# Ranking side-chain swaps in a nanobody against a bacterial lipoprotein

The target is a bacterial periplasmic or secreted lipoprotein, or possibly one domain of it: MSQLPSVTGRQVIADLGKVGFEVARIRGSHHILIHSDQRRTVVPMHSGETIGRGLLTQILRDCQITRNEFRSLL

The starting design is a nanobody (VHH) of 122 residues: DVQLVESGGGLVQPGGSLRLSCAASGFTSSDGVMGWFRQAPGKEREFIGAILLSKGTAFYAVSVKGRFTISRDNSKNTLYLQMNSLRPEDTAVYYCAASDVARVKEEYFKYWGQGTLVTVSS

Predicted complex (target, then binder):
Amino acid sequence: MSQLPSVTGRQVIADLGKVGFEVARIRGSHHILIHSDQRRTVVPMHSGETIGRGLLTQILRDCQITRNEFRSLL
Amino acid sequence: DVQLVESGGGLVQPGGSLRLSCAASGFTSSDGVMGWFRQAPGKEREFIGAILLSKGTAFYAVSVKGRFTISRDNSKNTLYLQMNSLRPEDTAVYYCAASDVARVKEEYFKYWGQGTLVTVSS
Repeated sequence: MSQLPSVTGRQVIADLGKVGFEVARIRGSHHILIHSDQRRTVVPMHSGETIGRGLLTQILRDCQITRNEFRSLL
Repeated sequence: DVQLVESGGGLVQPGGSLRLSCAASGFTSSDGVMGWFRQAPGKEREFIGAILLSKGTAFYAVSVKGRFTISRDNSKNTLYLQMNSLRPEDTAVYYCAASDVARVKEEYFKYWGQGTLVTVSS
């Protein structure tokens, strides 16, 4: 099966933006992304660090985006 | 010049199916996006789904995921929306839209069709 890519919070935010997730609120390092259809997730933005695999899995679940779909955004 | 022309709208009973077409002429972007929006009377225009042209991956609003399918015939430059398990709340004018930018945000869609009416009623 496909593996999750190694990506930073900045990259995740940029890629999710391609499919309509916009930053609605920033609380510290936590960027809250909302889609017009009310899907939402939180992406931590830590200088240059990659998102942990478990957290990225949860972010994609919040967005209802499969691993393969996410890879197509890269 | 880019033109998008929707067709296939009409009256359908709840639970029924309908396929919309969007014939695109003059739109040649390989890295853009094509998609569908709808607007019901008295409501704001709503994103339905879009296909990223470089990869062919489609993404859907949660309200239609699992019921609607977007596909594209590159040889005819035509975008399709297959709508299954239709409900009265799907009643709306459906718009085809396209953008040269690979970003599914309404304000980035530069080209819009005139719309086709879908009515779901018994």

Nothing here is measured in the laboratory: all structures and binding effects are computed. Residues are numbered sequentially along each chain, without an antibody numbering scheme.

The starting design sits on the target through two loops, CDR2 and CDR3, and part of its framework. In CDR2, Phe59 lies against a largely hydrophobic helical patch formed by target Val19, Ile65, Glu69 and Leu73. Nearby, binder Lys55 and Thr57 rest against target Ser72, with Thr57 also forming a hydrogen bond to it.

In CDR3, Val104 makes a backbone-to-backbone hydrogen bond with target Lys18 and touches target Val19. Binder Arg103 lies along target Gly17 and Lys18, hydrogen bonding to the glycine's backbone, and both Arg103 and binder Lys105 form salt bridges with target Glu22. From the framework, Phe47 meets target His35, the stretch from Tyr60 to Val62 meets target Asp37 and Arg39, and Lys65 hydrogen bonds to the backbone of target Gln64.

Each variant is built on the best design so far and compared with it. All swaps are in the binder.

Variant 1. With p.Phe59Ile applied, binding to the target is predicted to be greatly reduced. The phenylalanine ring spans target Val19, Ile65, Glu69 and Leu73, whereas the isoleucine version cannot be placed reliably on the target. Both residues are hydrophobic, so shape probably matters: a short side chain that branches near the backbone may be unable to reach across this patch.

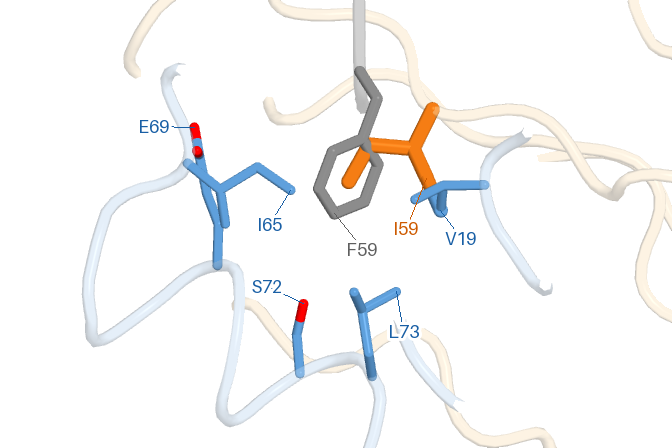
The p.Phe59Ile swap, with the old side chain in gray, the new one in orange, and target Val19, Ile65, Glu69, Ser72 and Leu73 in blue. Here and below, any dashes link polar atoms that lie close in one sampled model; a bond that most other predictions lack is treated as absent in the text.

Variant 2. The binder bearing p.Lys105Asn is expected to engage the target about as tightly as the best design so far does. The lysine's salt bridge to target Glu22 gives way to a hydrogen bond. Elsewhere in the binder, Arg103 loses its own bridge to Glu22, Glu107 comes close to that like charge, and Ala61 leaves target Asp37. A neutral polar partner therefore seems adequate for Glu22, but the swap brings no gain and is not kept.

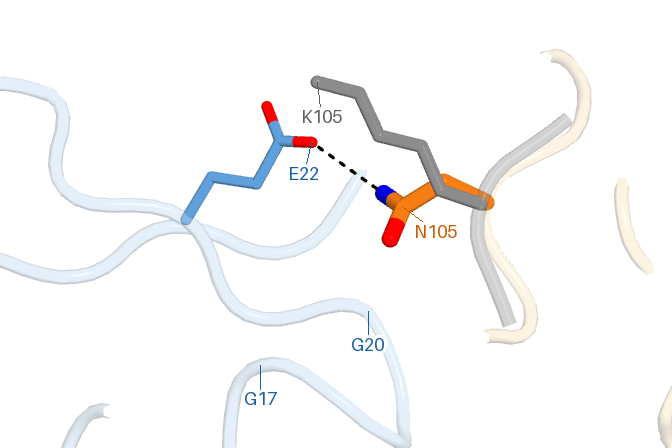
The p.Lys105Asn swap beside target Gly17, Gly20 and Glu22.

Variant 3. The computed verdict on p.Phe59Met/p.Arg103Gln/p.Val104Leu is beneficial. Met59 still meets target Val19, Ile65 and Glu69, though not Leu73. Gln103 stays against target Lys18 but gives up the arginine's bonds to Gly17 and Glu22, while Leu104 keeps the valine's contacts. Binder Lys105 gains contact with target Gly20, and framework Phe47, Tyr60 and Ala61 lose theirs. These changes, mostly losses, do not explain the improvement, and no single swap can be credited. All three are carried forward.

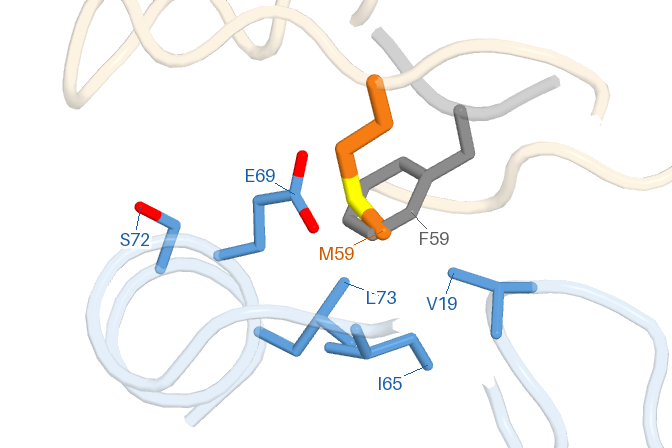
The p.Phe59Met swap among target Val19, Ile65, Glu69, Ser72 and Leu73.

Variant 4. For p.Met59Ile/p.Lys105Tyr, predicted binding is much lower. The swaps replace the methionine on the hydrophobic patch and the lysine paired with target Glu22, and no dependable model of the complex results. Isoleucine at 59 is already costly in variant 1, which makes it a suspect, but this pair cannot reveal the tyrosine's share.

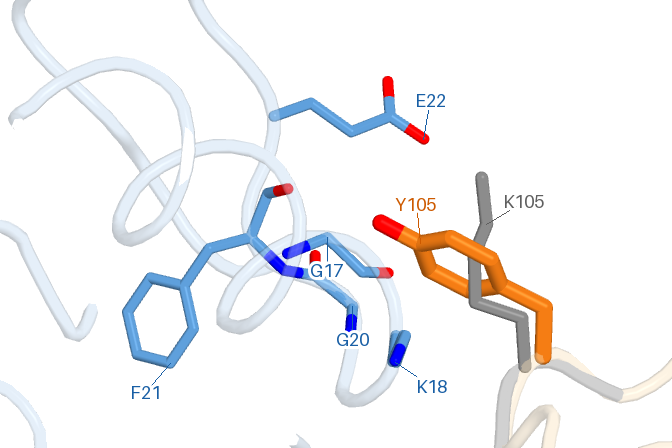
The p.Lys105Tyr swap, overlaid on the earlier design's pose, near target Gly20, Phe21 and Glu22.

Variant 5. With p.Ala102Val/p.Gln103Leu/p.Lys105Phe applied, modelled binding is sharply reduced. Beforehand, Ala102 grazes target Lys18, Gln103 rests on it, and Lys105 pairs with target Glu22. Afterwards, the binder's position is uncertain. A greasier CDR3 may suit this charged surface poorly, especially as phenylalanine offers Glu22 no hydrogen bond, though the three effects cannot be separated.

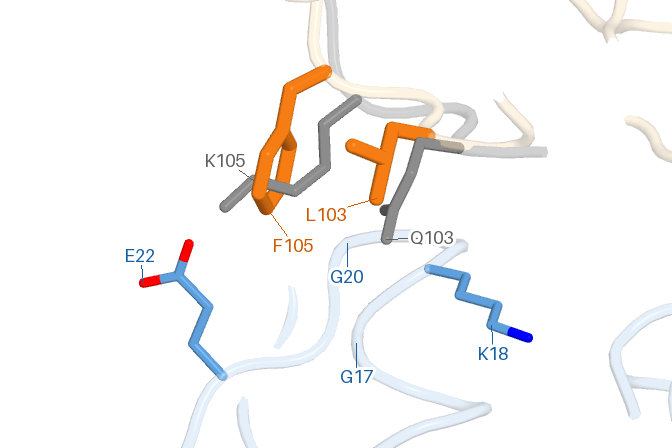
The p.Gln103Leu/p.Lys105Phe swaps, overlaid on the earlier design's pose, with target Gly17, Lys18, Gly20 and Glu22.

Variant 6. The binder bearing p.Thr57Gln/p.Ala102Trp/p.Leu104Tyr is predicted to hold the target far less tightly than the best design so far does. In that design, Thr57 hydrogen bonds to target Ser72, Ala102 sits at the edge of target Lys18, and Leu104 covers target Val19. Every replacement is larger, so crowding is plausible, but there is no trustworthy bound structure in which to check.

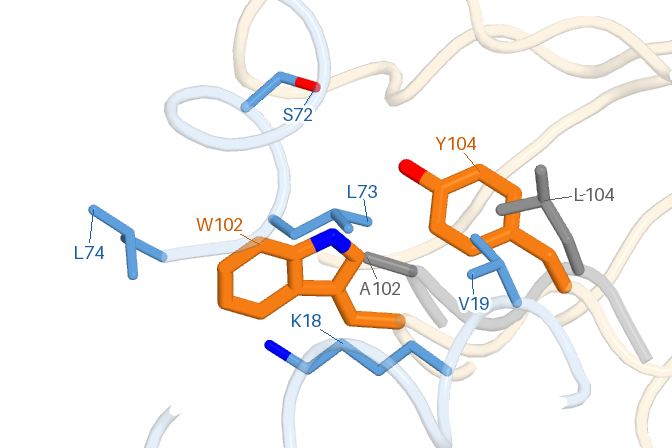
The p.Ala102Trp/p.Leu104Tyr swaps with target Lys18, Val19, Ser72, Leu73 and Leu74.

Variant 7. The p.Met59Phe/p.Leu104Met variant is computed to be beneficial. The restored ring touches target Val19, Glu69 and Leu73, trading Ile65 for Leu73. Met104 preserves the backbone hydrogen bond to target Lys18 and the contact with Val19. In addition, binder Leu52 meets target Ser72, binder Val62 makes a backbone hydrogen bond to target Asp37, and binder Lys105 settles against target Glu22. A broad ring and a flexible methionine may fit together well around Val19, although neither swap is isolated here. Both are carried forward.

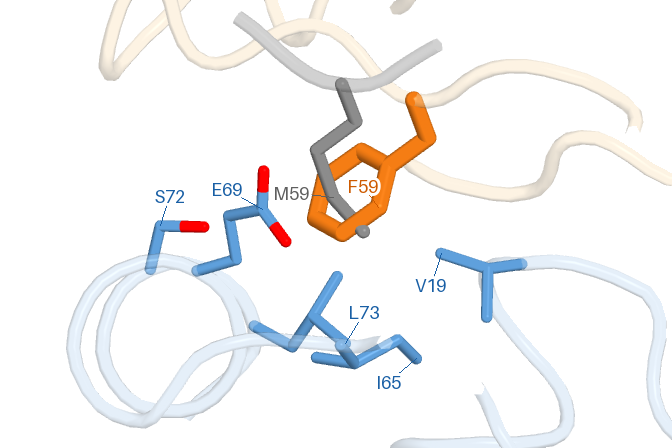
The p.Met59Phe swap among target Val19, Ile65, Glu69, Ser72 and Leu73.

Variant 8. For p.Thr57Glu, expected binding is lower. Glutamate still lies against target Glu69 and Ser72, but it loses the threonine's hydrogen bond to Ser72 and puts a negative charge next to Glu69. Repulsion and the missing bond probably both contribute.

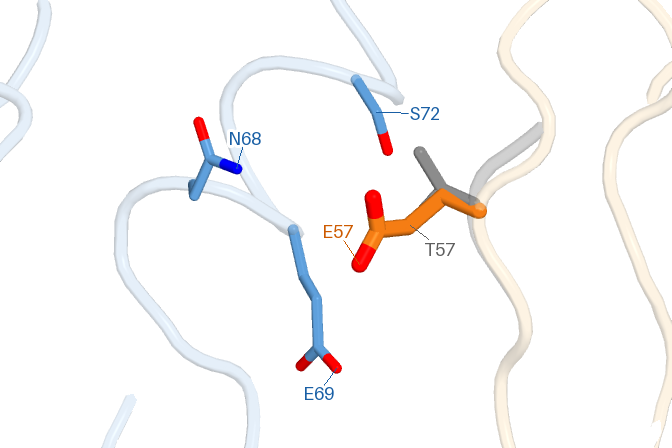
The p.Thr57Glu swap beside target Asn68, Glu69 and Ser72.

Variant 9. With p.Thr57Tyr/p.Lys105His applied, predicted binding is greatly reduced. Tyr57 touches target Asn68 as well as Glu69 and Ser72, but lacks the hydrogen bond to Ser72. His105 replaces the salt bridge to target Glu22 with a hydrogen bond and leaves Gly20. Since variant 2 tolerates losing that bridge, the cause may be the missing Ser72 bond or a poor fit of either ring.

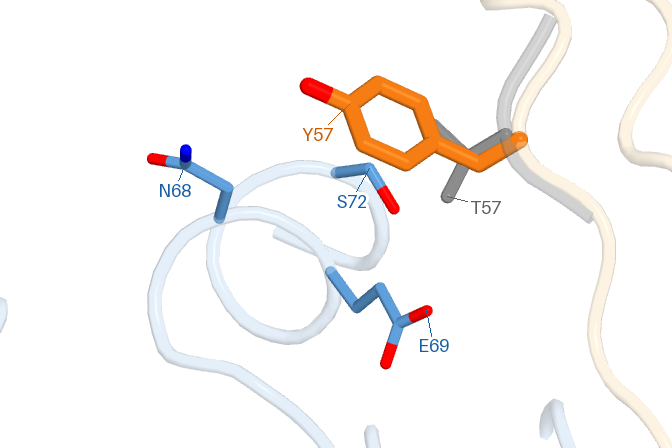
The p.Thr57Tyr swap beside target Asn68, Glu69 and Ser72.

Variant 10. The binder bearing p.Gln103Arg/p.Met104Leu is modelled as engaging the target less tightly than the best design so far does. Position 103 still touches target Lys18, and position 104 retains its backbone bond to Lys18 and its contact with target Val19. The contacts leave the decline unexplained, and Gln103 and Met104 stay.

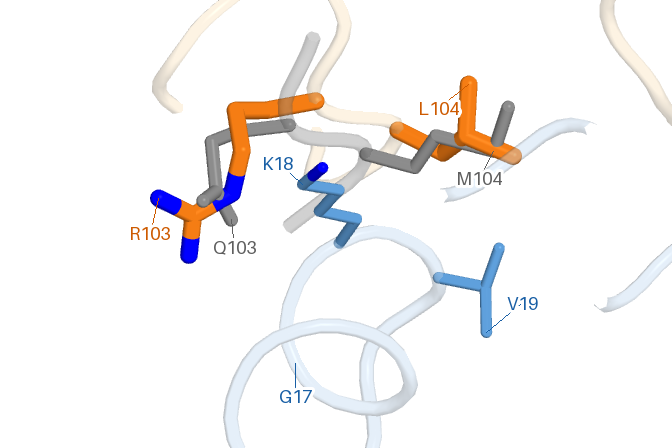
The p.Gln103Arg/p.Met104Leu swaps with target Gly17, Lys18 and Val19.

Variant 11. The predicted verdict on p.Phe59Trp/p.Met104Trp is strongly detrimental. Phe59 and Met104 both press on target Val19, and with tryptophans in their place no convincing complex emerges. Two large, rigid rings converging on one small residue probably exceed the available room.

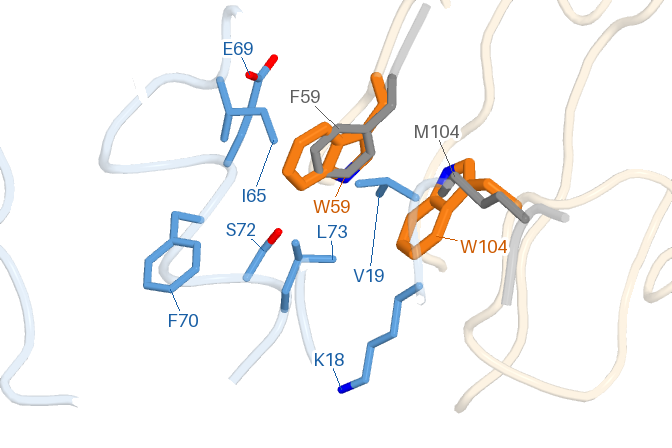
The p.Phe59Trp/p.Met104Trp swaps with target residues including Lys18, Val19, Ile65, Glu69 and Leu73.

Variant 12. For p.Ala102Val, computed binding is higher. Alanine only brushes target Lys18, whereas valine makes full contact, plausibly by laying its methyl groups against the hydrocarbon part of the lysine. The swap is carried forward. It also appears in the unsuccessful variant 5, a reminder that a poor combination can hide a useful swap.

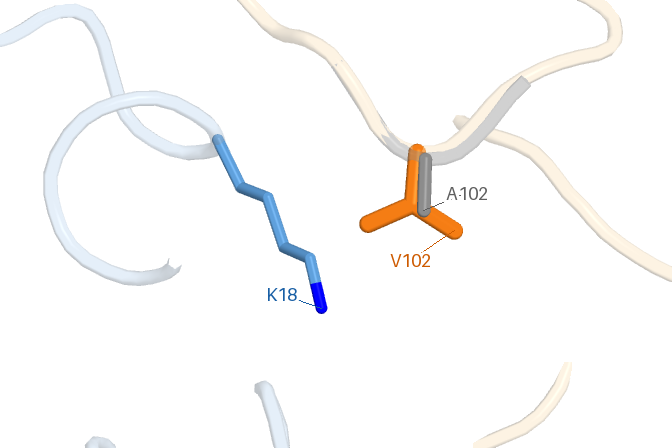
The p.Ala102Val swap beside target Lys18.

Variant 13. With p.Met104Asp/p.Lys105Tyr applied, binding is expected to fall steeply. The methionine covering target Lys18 and Val19 and the lysine paired with target Glu22 are both replaced, and the binder finds no well-defined placement. Burying an aspartate against valine should be costly, but the tyrosine could equally be responsible.

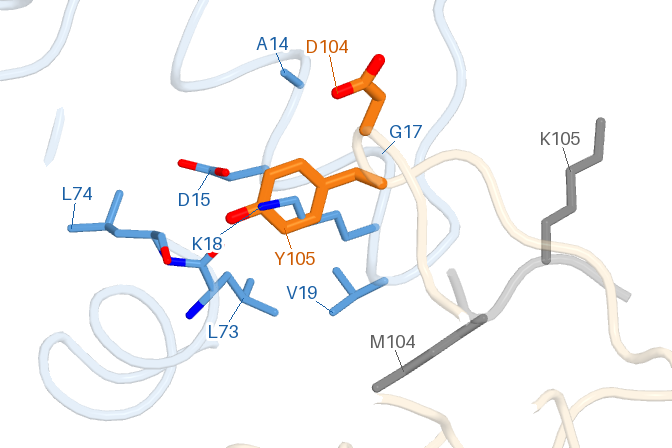
The p.Met104Asp/p.Lys105Tyr swaps, overlaid on the earlier design's pose, with target residues including Asp15, Lys18, Val19 and Leu73.

Variant 14. The binder bearing p.Lys105Tyr alone is predicted to engage the target far less tightly than the best design so far does. Tyrosine touches target Gly20 and Glu22 and hydrogen bonds to the backbone of Phe21, but the salt bridge disappears and the binder shifts on the target. Given that the small, neutral asparagine is tolerated in variant 2, the ring's bulk seems a likelier cause than lost charge alone. This swap could by itself account for variants 4 and 13.

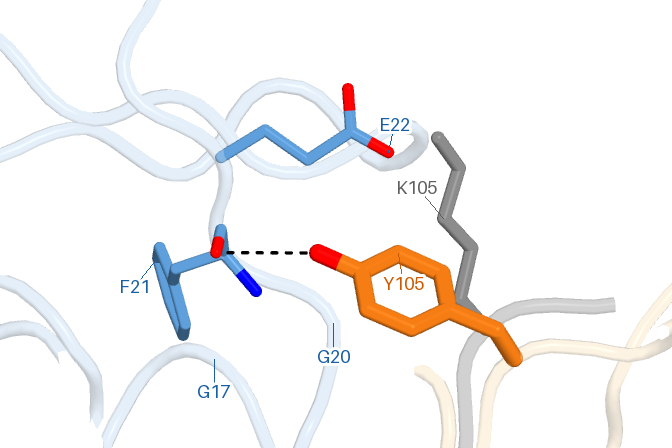
The p.Lys105Tyr swap beside target Gly17, Gly20, Phe21 and Glu22.

Variant 15. The p.Val102Pro/p.Gln103Arg variant is computed to be detrimental. Proline retains only a trace of the valine's contact with target Lys18. Arg103 hydrogen bonds to the backbone of target Gly17 and lies along Lys18, both of which the glutamine merely skims. Those added contacts are not enough to make the pair favorable.

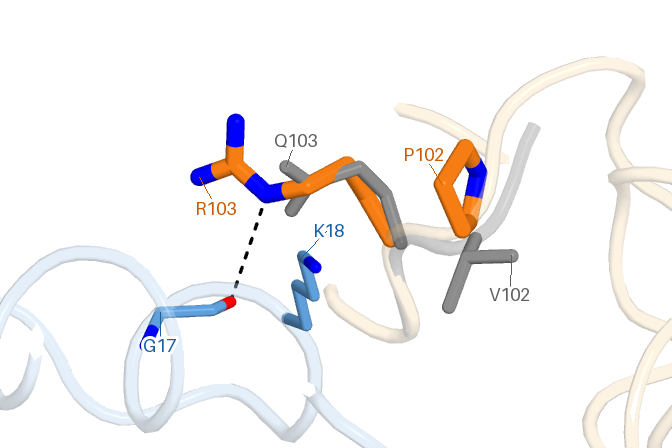
The p.Val102Pro/p.Gln103Arg swaps with target Gly17 and Lys18.

Variant 16. For p.Leu52Thr/p.Ala58Tyr/p.Met104Asp, predicted binding is much lower. Before the swaps, Leu52 rests on target Ser72, Ala58 lightly touches target Glu69, and Met104 covers target Lys18 and Val19. The new complex is too uncertain to interpret. Aspartate at 104 is again suspect, but again it comes with other changes.

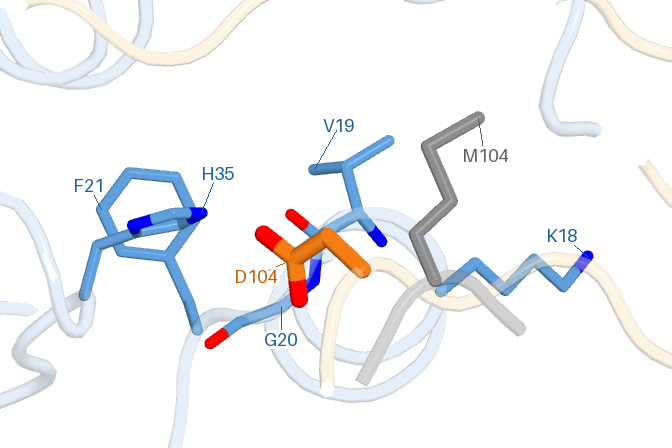
The p.Met104Asp swap, overlaid on the earlier design's pose, with target Lys18, Val19, Gly20, Phe21 and His35.

Variant 17. With p.Val102Pro applied alone, modelled binding is reduced. Like alanine, proline scarcely reaches target Lys18, supporting the inference that valine helps through that contact. Proline may also constrain the loop. The decline in variant 15 thus need not come from the arginine.

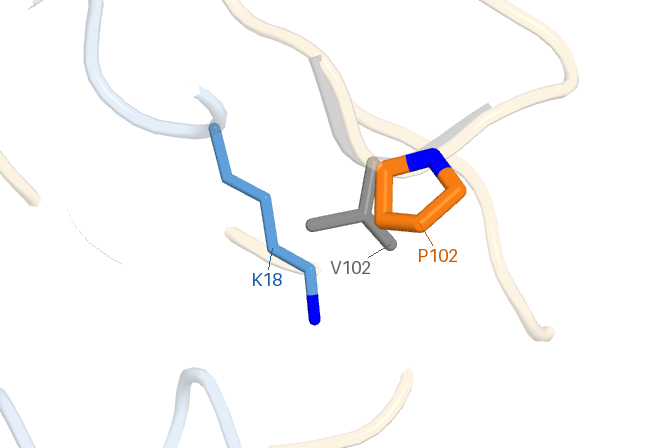
The p.Val102Pro swap beside target Lys18.

Variant 18. The computed verdict on p.Phe59Arg/p.Val102Ile/p.Gln103Ile is strongly detrimental. The swaps replace the ring on target Val19, Glu69 and Leu73 and alter both residues beside target Lys18, leaving no credible bound arrangement. A charged arginine on the hydrophobic patch is a likely cause, though the isoleucines may contribute.

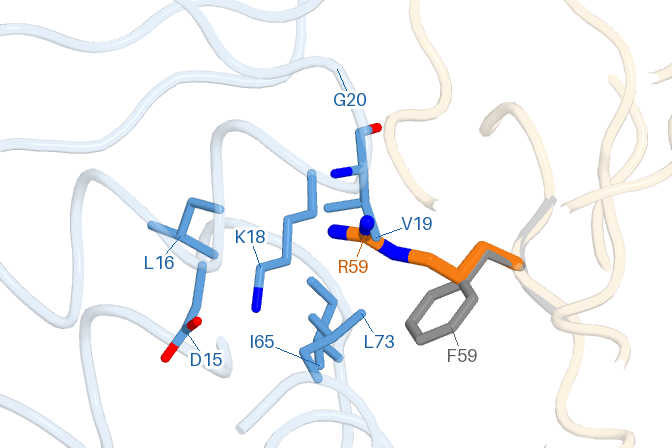
The p.Phe59Arg swap, overlaid on the earlier design's pose, with target residues including Val19, Ile65 and Leu73.

The best design overall is variant 12: DVQLVESGGGLVQPGGSLRLSCAASGFTSSDGVMGWFRQAPGKEREFIGAILLSKGTAFYAVSVKGRFTISRDNSKNTLYLQMNSLRPEDTAVYYCAASDVVQMKEEYFKYWGQGTLVTVSS

It differs from the start by p.Ala102Val/p.Arg103Gln/p.Val104Met, all in CDR3. Its predicted binding is far better than that of the starting design, and its interface is modelled with moderate confidence.

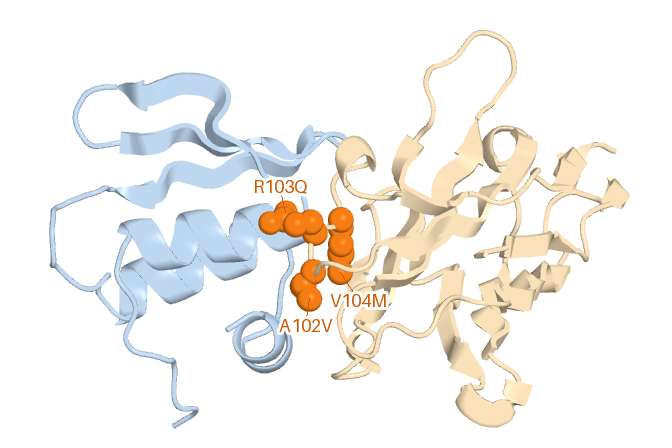
The whole final complex, with the target in pale blue, the binder in pale orange, and the side chains that differ from the start as orange spheres.

Against this target, the predictions favor a binder that surrounds target Val19 with well-fitted hydrophobic side chains: phenylalanine at 59 and methionine at 104, whose backbone also bonds to target Lys18. Methionine at 59 and leucine at 104 are workable alternatives. Valine at 102 adds contact with Lys18, and glutamine at 103 accompanies the better designs, although its own effect is never isolated. Around this core, the predictions favor threonine at 57, hydrogen bonded to target Ser72, and a slender polar partner for target Glu22 at 105, either lysine or, in the starting design at least, asparagine. The binder's Leu52 and Lys55 also rest on Ser72, and its framework meets target Asp37, Arg39 and Gln64.

The clearest choices to avoid, each predicted to weaken binding by itself, are isoleucine at 59, tyrosine at 105, glutamate at 57 and proline at 102. On the weaker evidence of combined swaps, the predictions also disfavor charged residues or tryptophan at 59 and 104, and other rings at 57, 102, 104 and 105.